# Designing a nanobody against an HTH gntR-type domain-containing protein

Target, an HTH gntR-type domain-containing protein from Mycoplasmatota: MRIKSHIEHLIHAGAFLEGEALPSVRKIALDMGVNPNTVMKSYQSLERDGLIEIIPKKGAFVKSFQSINHPKLKELDSIINQLKLDYSSDDIIKYIQSLLGGNKK

Starting nanobody, numbered sequentially along its chain: QVQLVESGGGLVQAGGSLRLSCAASGYTLSNYDMGWFRQAPGKEREGVAAMYTREGLTLYADSVKGRFTISRDKGKNTVYLQMDSLKPEDTATYYCAASRGESLRSSGAQWGQGTQVTVSS

The two are predicted to dock like this:
């Protein structure tokens, strides 16, 4: 069963709102006749990817579909914050626009 | 009275298709989780497909993924199992189940009486 990739696809497609519950690990395992550890490993992988949060005894919950967990975007956040110490937001925006293909006038 | 009734079973050649229907009478299934289970002679009943309605999630057993599709009508009072590329090992009695948030196997779940699917080689 490819639970991880299926849920990941649905989250990226915007099928869930932030904070929506996923079915419990036990419920899926009983319904589909699979080992609960297999379902839990899939949910844990989704949590490591930042797509869901597992709260013990409460369940698994979708983080925002707009939640970004790409390592390079986190690096970008850090870099932008450092640049803001010395440059205005307008300056930073103009620079990024030039990197993305230039300012079209 | 509240009851689920399966239909659409029958005899089909390997590689063929069938569509099973599960109709509810006496109540509306709009907030129910739905599932299809099957039981071959001498084997335990196994989950085939589940539809978790609030979450919008569908899951399939590995043995049927890519071949079977669970769906429901706009009224959400009939659930279907489209079965394509059928194999002899799909031969079983197929059961529909409905539950309101608990496991489809829980004592509170509603079950149909089953419909026979036989796939000849």
């Amino acid at each position: 069963m490819r639970i991880k990739s299926h849920i990941e696809h649905l989250i990226h497609a915007g099928a869930f709102l932030e904070g929506e519950a996923l079915p419990s690990v036990r419920k899926i395992a009983l319904d589909m006749g699979v080992n609960p550890n297999t379902v839990m490993k899939s949910y844990q992988s989704l949590e490591r990817d930042g797509l869901i949060e597992i709260i013990p005894k409460k369940g698994a919950f979708v983080k925002s579909f707009q939640s970004i967990n790409h390592p390079k975007l986190k690096e970008l956040d850090s870099i932008i914050n450092q640049l803001k110490l010395d440059y205005s937001s307008d300056d930073i925006i103009k620079y990024i626009q030039s990197l993305l293909g230039g300012n079209k006038k | 009275q509240v009851q689920l009734v399966e239909s659409g079973g029958g005899l089909v050649q390997a590689g063929g298709s069938l569509r099973l229907s599960c109709a509810a009478s006496g109540y509306t299934l709009s907030n129910y989780d739905m599932g299809w289970f099957r039981q071959a002679p001498g084997k335990e009943r196994e989950g085939v497909a589940a539809m978790y309605t609030r979450e919008g999630l569908t899951l399939y057993a590995d043995s049927v993924k890519g071949r079977f599709t669970i769906s429901r009508d706009k009224g959400k009072n009939t659930v279907y199992l489209q079965m394509d590329s059928l194999k002899p090992e799909d031969t079983a009695t197929y059961y529909c189940a409905a539950s309101r948030g608990e496991s489809l196997r829980s004592s509170g779940a509603q079950w149909g009486q089953g419909t026979q699917v036989t796939v000849s080689s």

All structures and outcomes here are computed rather than measured, with each substitution judged from a prediction of the complex.

## 1. Positions 55, 58 and 105

Problem: What happens when the nanobody takes glutamate 55 to isoleucine and threonine 58 to serine in CDR2, plus arginine 105 to leucine in CDR3?

Solution: Predicted affinity is about unchanged, so the starting design stays. Ile55 keeps glutamate's packing against target Leu22 and Pro23 and adds Glu20. Ser58 preserves the backbone hydrogen bond to target His6, but Leu105 cannot make arginine's hydrogen bond to the target's Leu30 backbone. Nearby, binder Leu57 trades target Pro23 for Leu10, and binder Leu59 reaches target Met1 and Ile3. Gains and losses may cancel.

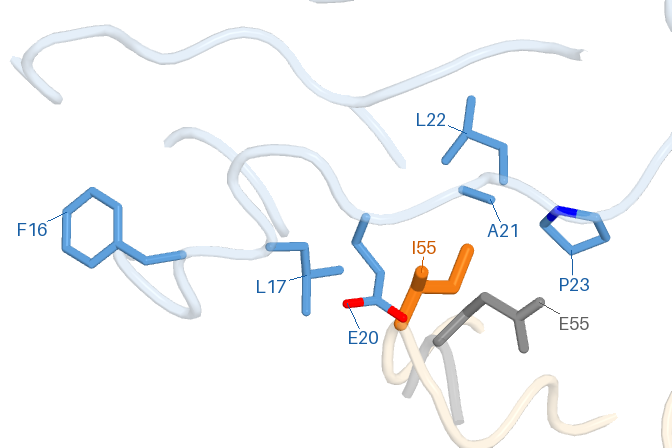
Glutamate 55 to isoleucine near target Glu20, Leu22 and Pro23, with the old side chain gray, the new one orange and target residues blue. These views use one predicted model apiece and draw its polar contacts as dashes; only those that persist from model to model count as bonds in the text.

## 2. Position 102

Problem: How does the starting design respond to glutamate 102 to glycine, in CDR3?

Solution: Predicted affinity is lower, and the substitution is dropped. Glu102 only grazes target Lys27, yet the glycine variant cannot be placed reliably. Glycine may loosen the loop, or the negative charge may be useful near that lysine.

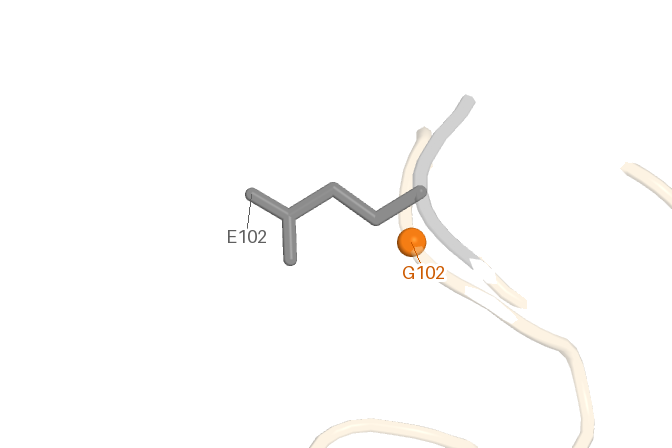
Glutamate 102 to glycine, with no target residue close enough to draw.

## 3. Positions 54, 55 and 102

Problem: What follows from combining arginine 54 to proline, glutamate 55 to glycine and glutamate 102 to aspartate?

Solution: Predicted affinity is much higher, making this the best design so far. Arg54 has no steady partner, whereas Pro54 rests against target Phe16 and Glu20. Gly55 gives up packing on target Leu22 and Pro23, merely brushing Leu10, Ala15 and Phe16. Asp102 remains acidic and at the edge of target Lys27. Binder Leu59 gains target Ile3 and Met32, while framework Lys65 approaches the similarly charged target Arg2.

Rigid proline followed by flexible glycine may suit a turn in CDR2, but no substitution can be credited individually.

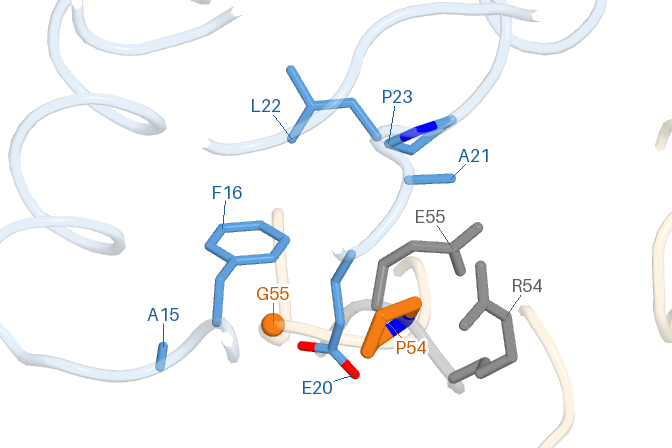
Arginine 54 to proline and glutamate 55 to glycine, near target Phe16, Glu20, Leu22 and Pro23.

## 4. Position 57

Problem: With those substitutions carried forward, what does leucine 57 to isoleucine do in CDR2?

Solution: It gives higher predicted affinity and is kept. Both side chains lie against target Ile7, Leu10 and Pro23, but isoleucine exchanges His6 for Phe16. Branching closer to the backbone may fit this hydrophobic patch better. Binder Lys65 also no longer sits near target Arg2, which could ease repulsion.

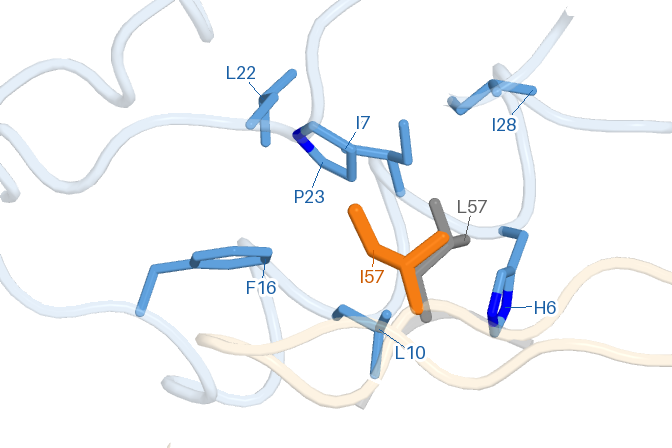
Leucine 57 to isoleucine among target His6, Ile7, Leu10, Phe16 and Pro23.

## 5. Position 59

Problem: What about the same exchange further along CDR2, leucine 59 to isoleucine?

Solution: Predicted affinity is higher, and this becomes the best design so far. The target partners are still Ile3, Ile28 and Met32. Elsewhere, binder Ala50 gains packing against target Met32, and binder Ser103 loses its packing against target Leu30. Isoleucine's shape, or its preference for an extended backbone, may seat the nanobody more snugly on these nonpolar residues.

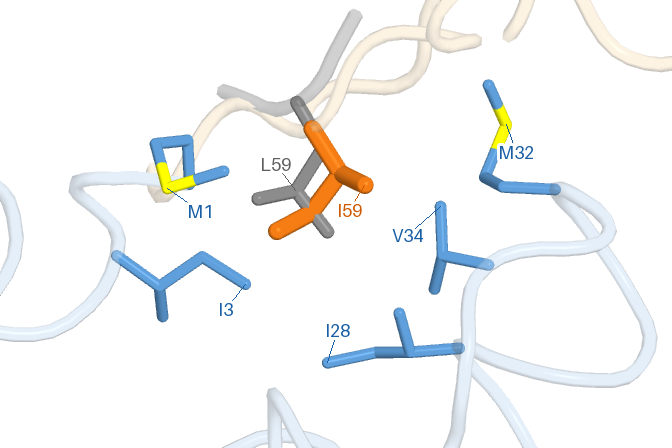
Leucine 59 to isoleucine beside target Ile3, Ile28 and Met32.

## 6. Position 56

Problem: Building on the design with Ile57 and Ile59, what is the effect of glycine 56 to asparagine?

Solution: Predicted affinity hardly moves, so Gly56 stays. Both residues only skim target His6 and Leu10, and the added amide finds no hydrogen-bond partner on the target.

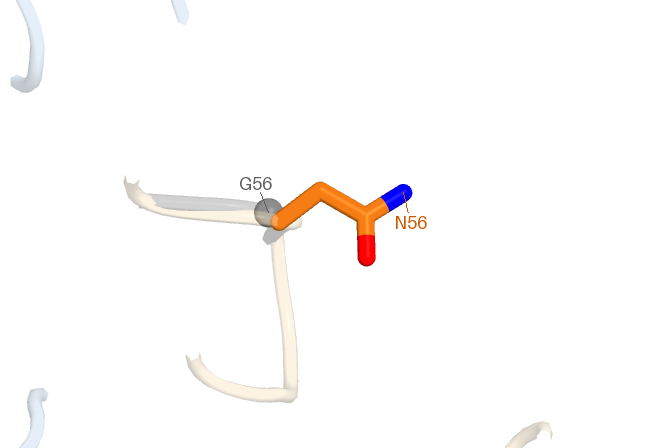
Glycine 56 to asparagine, with no target residue within drawing range.

## 7. Position 52

Problem: How does tyrosine 52 to asparagine, in CDR2, compare with the best design so far?

Solution: Predicted affinity is far lower, and tyrosine stays. Tyr52 nestles against target Pro23, Lys27 and Ile28 and hydrogen-bonds to Asp31. With asparagine, the prediction settles on no dependable arrangement. The small amide probably supplies neither the ring's surface nor its reach.

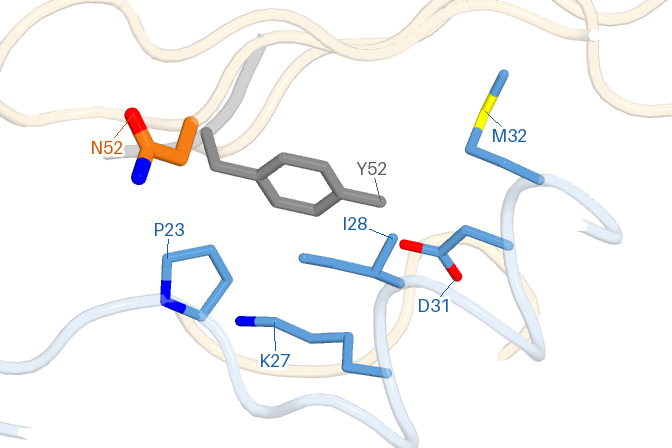
Tyrosine 52 to asparagine, laid onto the earlier design's pose near target Pro23, Lys27, Ile28 and Asp31.

## 8. Positions 56, 57 and 105

Problem: What results from glycine 56 to methionine, isoleucine 57 to asparagine and arginine 105 to phenylalanine together?

Solution: The combination has much lower predicted affinity and is discarded. Its placement is uncertain, so only the old contacts offer clues. Gly56 is peripheral, but asparagine replaces an isoleucine lying on the target's hydrophobic patch. Phenylalanine's ring also cannot reproduce Arg105's hydrogen bonds to the backbone of target Leu30 and Asp31. Either loss could contribute.

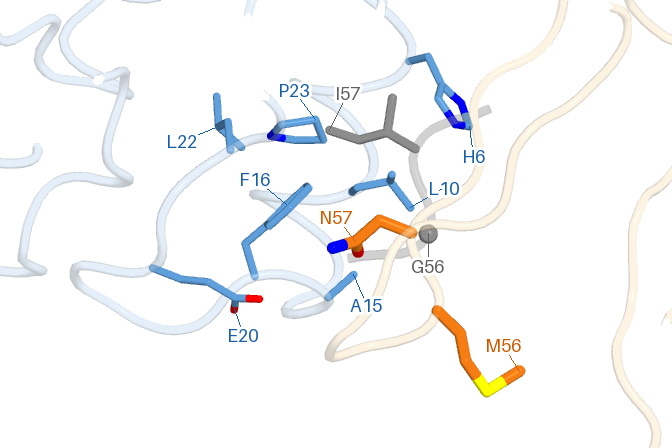
Isoleucine 57 to asparagine and glycine 56 to methionine, near target His6, Leu10, Phe16 and Pro23.

## 9. Position 52

Problem: How does the nanobody fare with tyrosine 52 to glutamine?

Solution: Again predicted affinity is far lower, and the substitution is set aside. No convincing complex emerges. Glutamine is longer than asparagine and can donate hydrogen bonds, but it seems unable to replace a flat ring against target Pro23, Lys27 and Ile28.

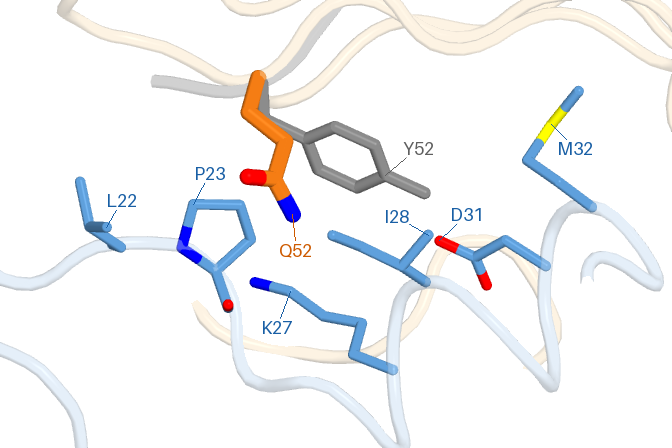
Tyrosine 52 to glutamine, overlaid on the earlier design's pose beside target Pro23, Lys27, Ile28 and Asp31.

## 10. Position 104

Problem: What does leucine 104 to valine do in CDR3?

Solution: It leaves predicted affinity much lower, so leucine remains. Both residues press against target Asp31 and hydrogen-bond to it through their backbone, so the contacts do not explain the drop. Valine's shorter, beta-branched side chain might alter the loop's preferred shape.

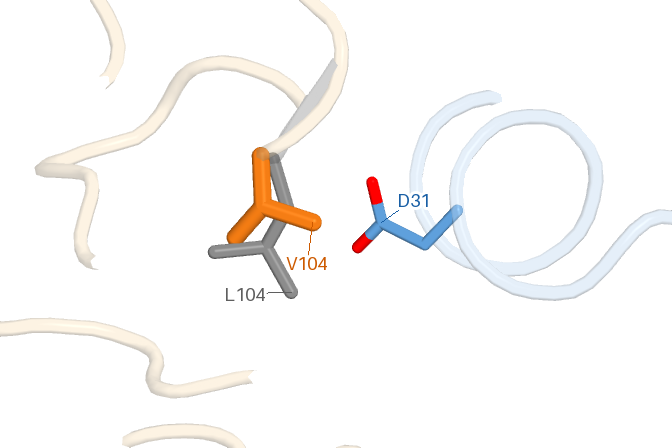
Leucine 104 to valine beside target Asp31, with the old binder laid onto the new pose.

## 11. Position 52

Problem: Where does tyrosine 52 to phenylalanine leave the design?

Solution: Predicted affinity is far lower than for the best design so far, which stands. The variant has no trustworthy position on the target. Phenylalanine retains the ring and lacks only the hydroxyl, which points to the hydrogen bond with target Asp31. Taken with the asparagine and glutamine designs, this suggests the site needs a ring with a donor at its tip.

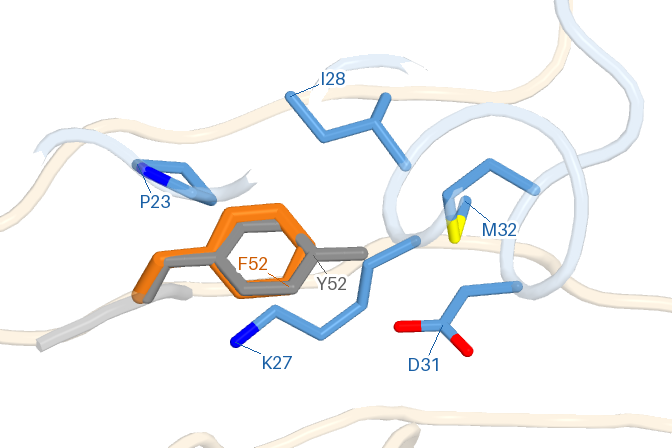
Tyrosine 52 to phenylalanine, placed on the earlier design's pose near target Pro23, Lys27, Ile28 and Asp31.

## 12. Position 56

Problem: What does glycine 56 to methionine do on its own?

Solution: Predicted affinity is essentially the same, and glycine is retained. Methionine, like glycine, makes only glancing contact with target His6 and Leu10. The drop in design 8 therefore more likely comes from position 57, position 105 or both.

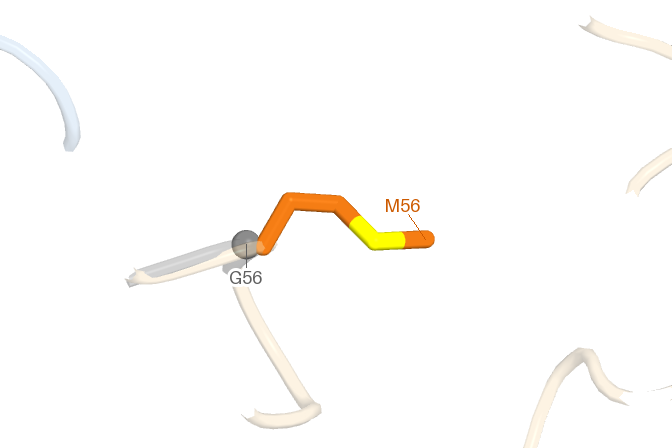
Glycine 56 to methionine, with no target residue near enough to show.

## 13. Positions 50, 54 and 103

Problem: What comes of alanine 50 to methionine and proline 54 to tryptophan in CDR2, with serine 103 to methionine in CDR3?

Solution: Much lower predicted affinity results, and none is adopted. The prediction cannot place this variant with confidence. Ala50 already touches target Met32, and Pro54 touches Phe16 and Glu20, so larger side chains may crowd these sites. Methionine also lacks the hydroxyl that Ser103 offers target Asp31. These effects cannot be separated here.

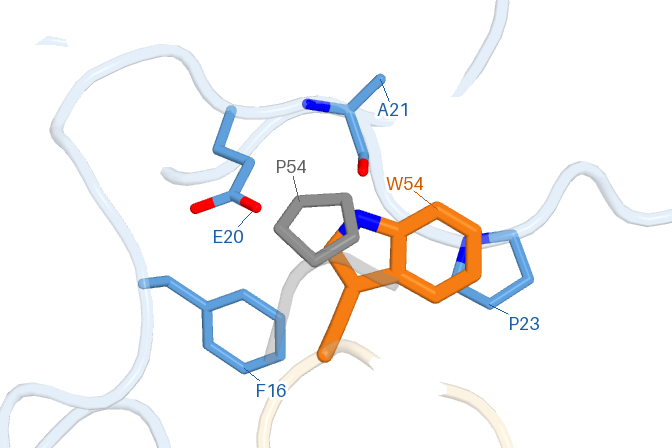
Proline 54 to tryptophan near target Phe16, Glu20, Ala21 and Pro23.

## 14. Position 57

Problem: How does isoleucine 57 to lysine affect the nanobody?

Solution: Predicted affinity is far lower, so Ile57 stays. Isoleucine covers target Ile7, Leu10, Phe16 and Pro23, while the lysine variant has no reliable binding geometry. Burying a charge among nonpolar residues, with nothing to replace the water around it, is a likely cost.

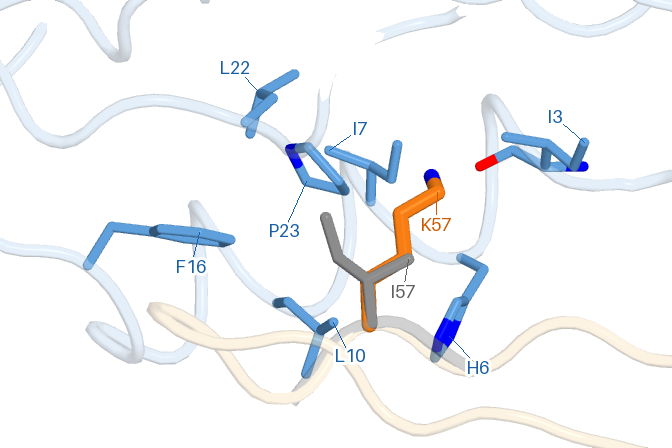
Isoleucine 57 to lysine, laid onto the earlier design's pose among target Ile7, Leu10, Phe16 and Pro23.

## 15. Positions 54, 103 and 104

Problem: What is the joint effect of proline 54 to alanine, serine 103 to threonine and leucine 104 to tyrosine?

Solution: Together they give much lower predicted affinity and are left behind. The modelled arrangement is too uncertain to reveal new contacts. Alanine removes the ring that meets target Phe16 and Glu20, while threonine and tyrosine add bulk where binder Ser103 and Leu104 hold target Asp31. Any of these could be responsible.

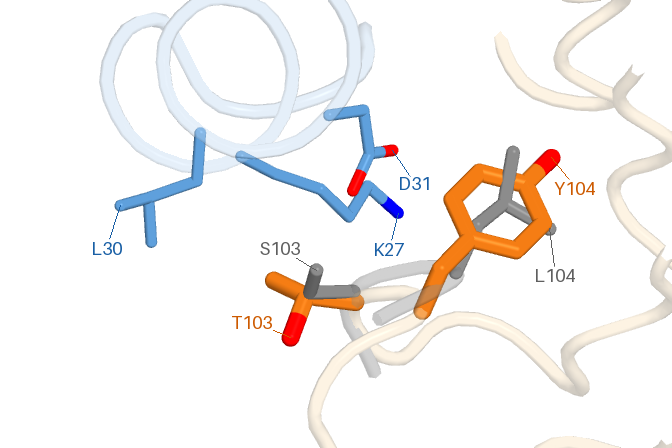
Serine 103 to threonine and leucine 104 to tyrosine, overlaid on the earlier design's pose near target Lys27, Leu30 and Asp31.

## 16. Position 58

Problem: What happens with threonine 58 to glycine, in CDR2?

Solution: Predicted affinity is lower, and threonine is kept. Thr58 hydrogen-bonds to target His6 through both backbone and side chain, whereas glycine keeps only the backbone bond. The missing hydroxyl, perhaps with added flexibility, is a plausible cause. Serine, present in design 1 without a net penalty, retains a hydroxyl.

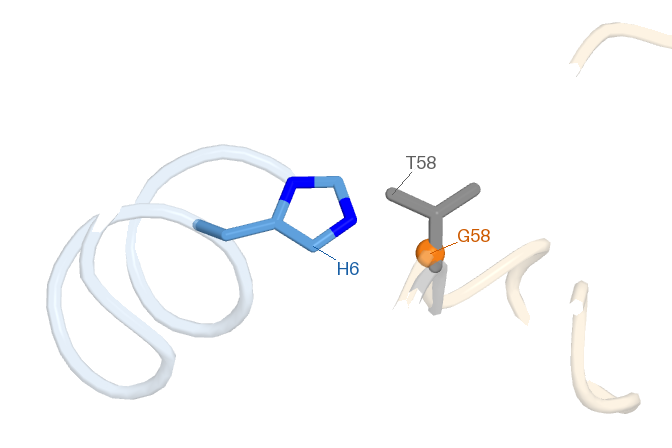
Threonine 58 to glycine beside target His6.

## 17. Position 55

Problem: How does glycine 55 to serine compare with the best design so far?

Solution: Its predicted affinity is far lower, so Gly55 remains. Ser55 makes more contact than glycine, lying against target Phe16 and forming a backbone hydrogen bond to Glu20, and binder Tyr52 gains packing on target Asp31. However, binder Ala50 loses target Met32, binder Pro54 loses target Phe16, and binder Gly101 loses its backbone hydrogen bond to target Lys27. Next to Pro54, even a small side chain may shift the loop and disturb the wider fit.

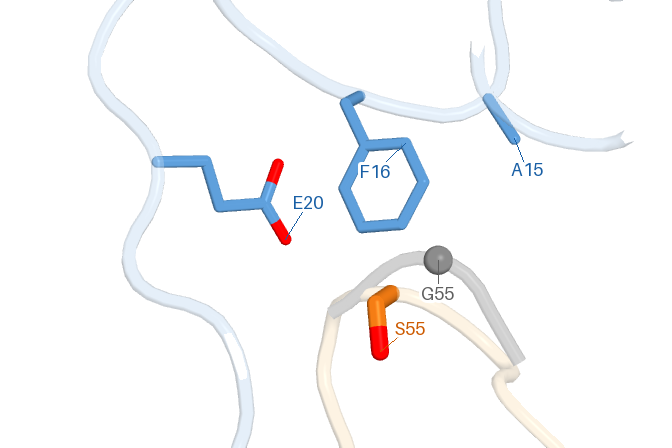
Glycine 55 to serine near target Ala15, Phe16 and Glu20.

## What this target wants

The best design overall is design 5, with much higher predicted affinity than the start and a confidently modelled interface. It carries arginine 54 to proline, glutamate 55 to glycine, leucine 57 to isoleucine, leucine 59 to isoleucine and glutamate 102 to aspartate.

Final nanobody: QVQLVESGGGLVQAGGSLRLSCAASGYTLSNYDMGWFRQAPGKEREGVAAMYTPGGITIYADSVKGRFTISRDKGKNTVYLQMDSLKPEDTATYYCAASRGDSLRSSGAQWGQGTQVTVSS

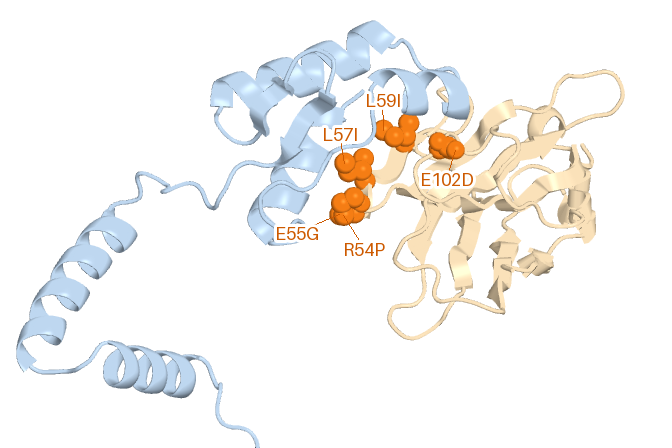
The whole final complex, with the target pale blue, the binder pale orange and side chains that differ from the start shown as orange spheres.

The predictions favor a CDR2 shaped to the target's hydrophobic surface. Binder Ile57 covers target Ile7, Leu10, Phe16 and Pro23, and binder Ile59 covers target Ile3, Ile28 and Met32, with isoleucine preferred over leucine at both. Binder Pro54 and Gly55 appear to suit the target loop around Phe16 and Glu20, while Thr58 hydrogen-bonds to target His6. Binder position 56 tolerates asparagine or methionine without benefit.

They also favor hydrogen-bond donors around target Asp31. Binder Tyr52 appears to need both ring and hydroxyl, and Ser103, the Leu104 backbone and Arg105 engage the same target residue. Target Lys27 forms a salt bridge with binder Asp33 in CDR1 and a hydrogen bond with the binder's Gly101 backbone, though neither binder position is tested.

On the binder, the predictions argue against asparagine, glutamine or phenylalanine at 52, lysine at 57, valine at 104, glycine at 58 or 102, and serine at 55 beside Pro54. Added bulk at 50, 54 or 103 is suspect, although it appears only in combined substitutions.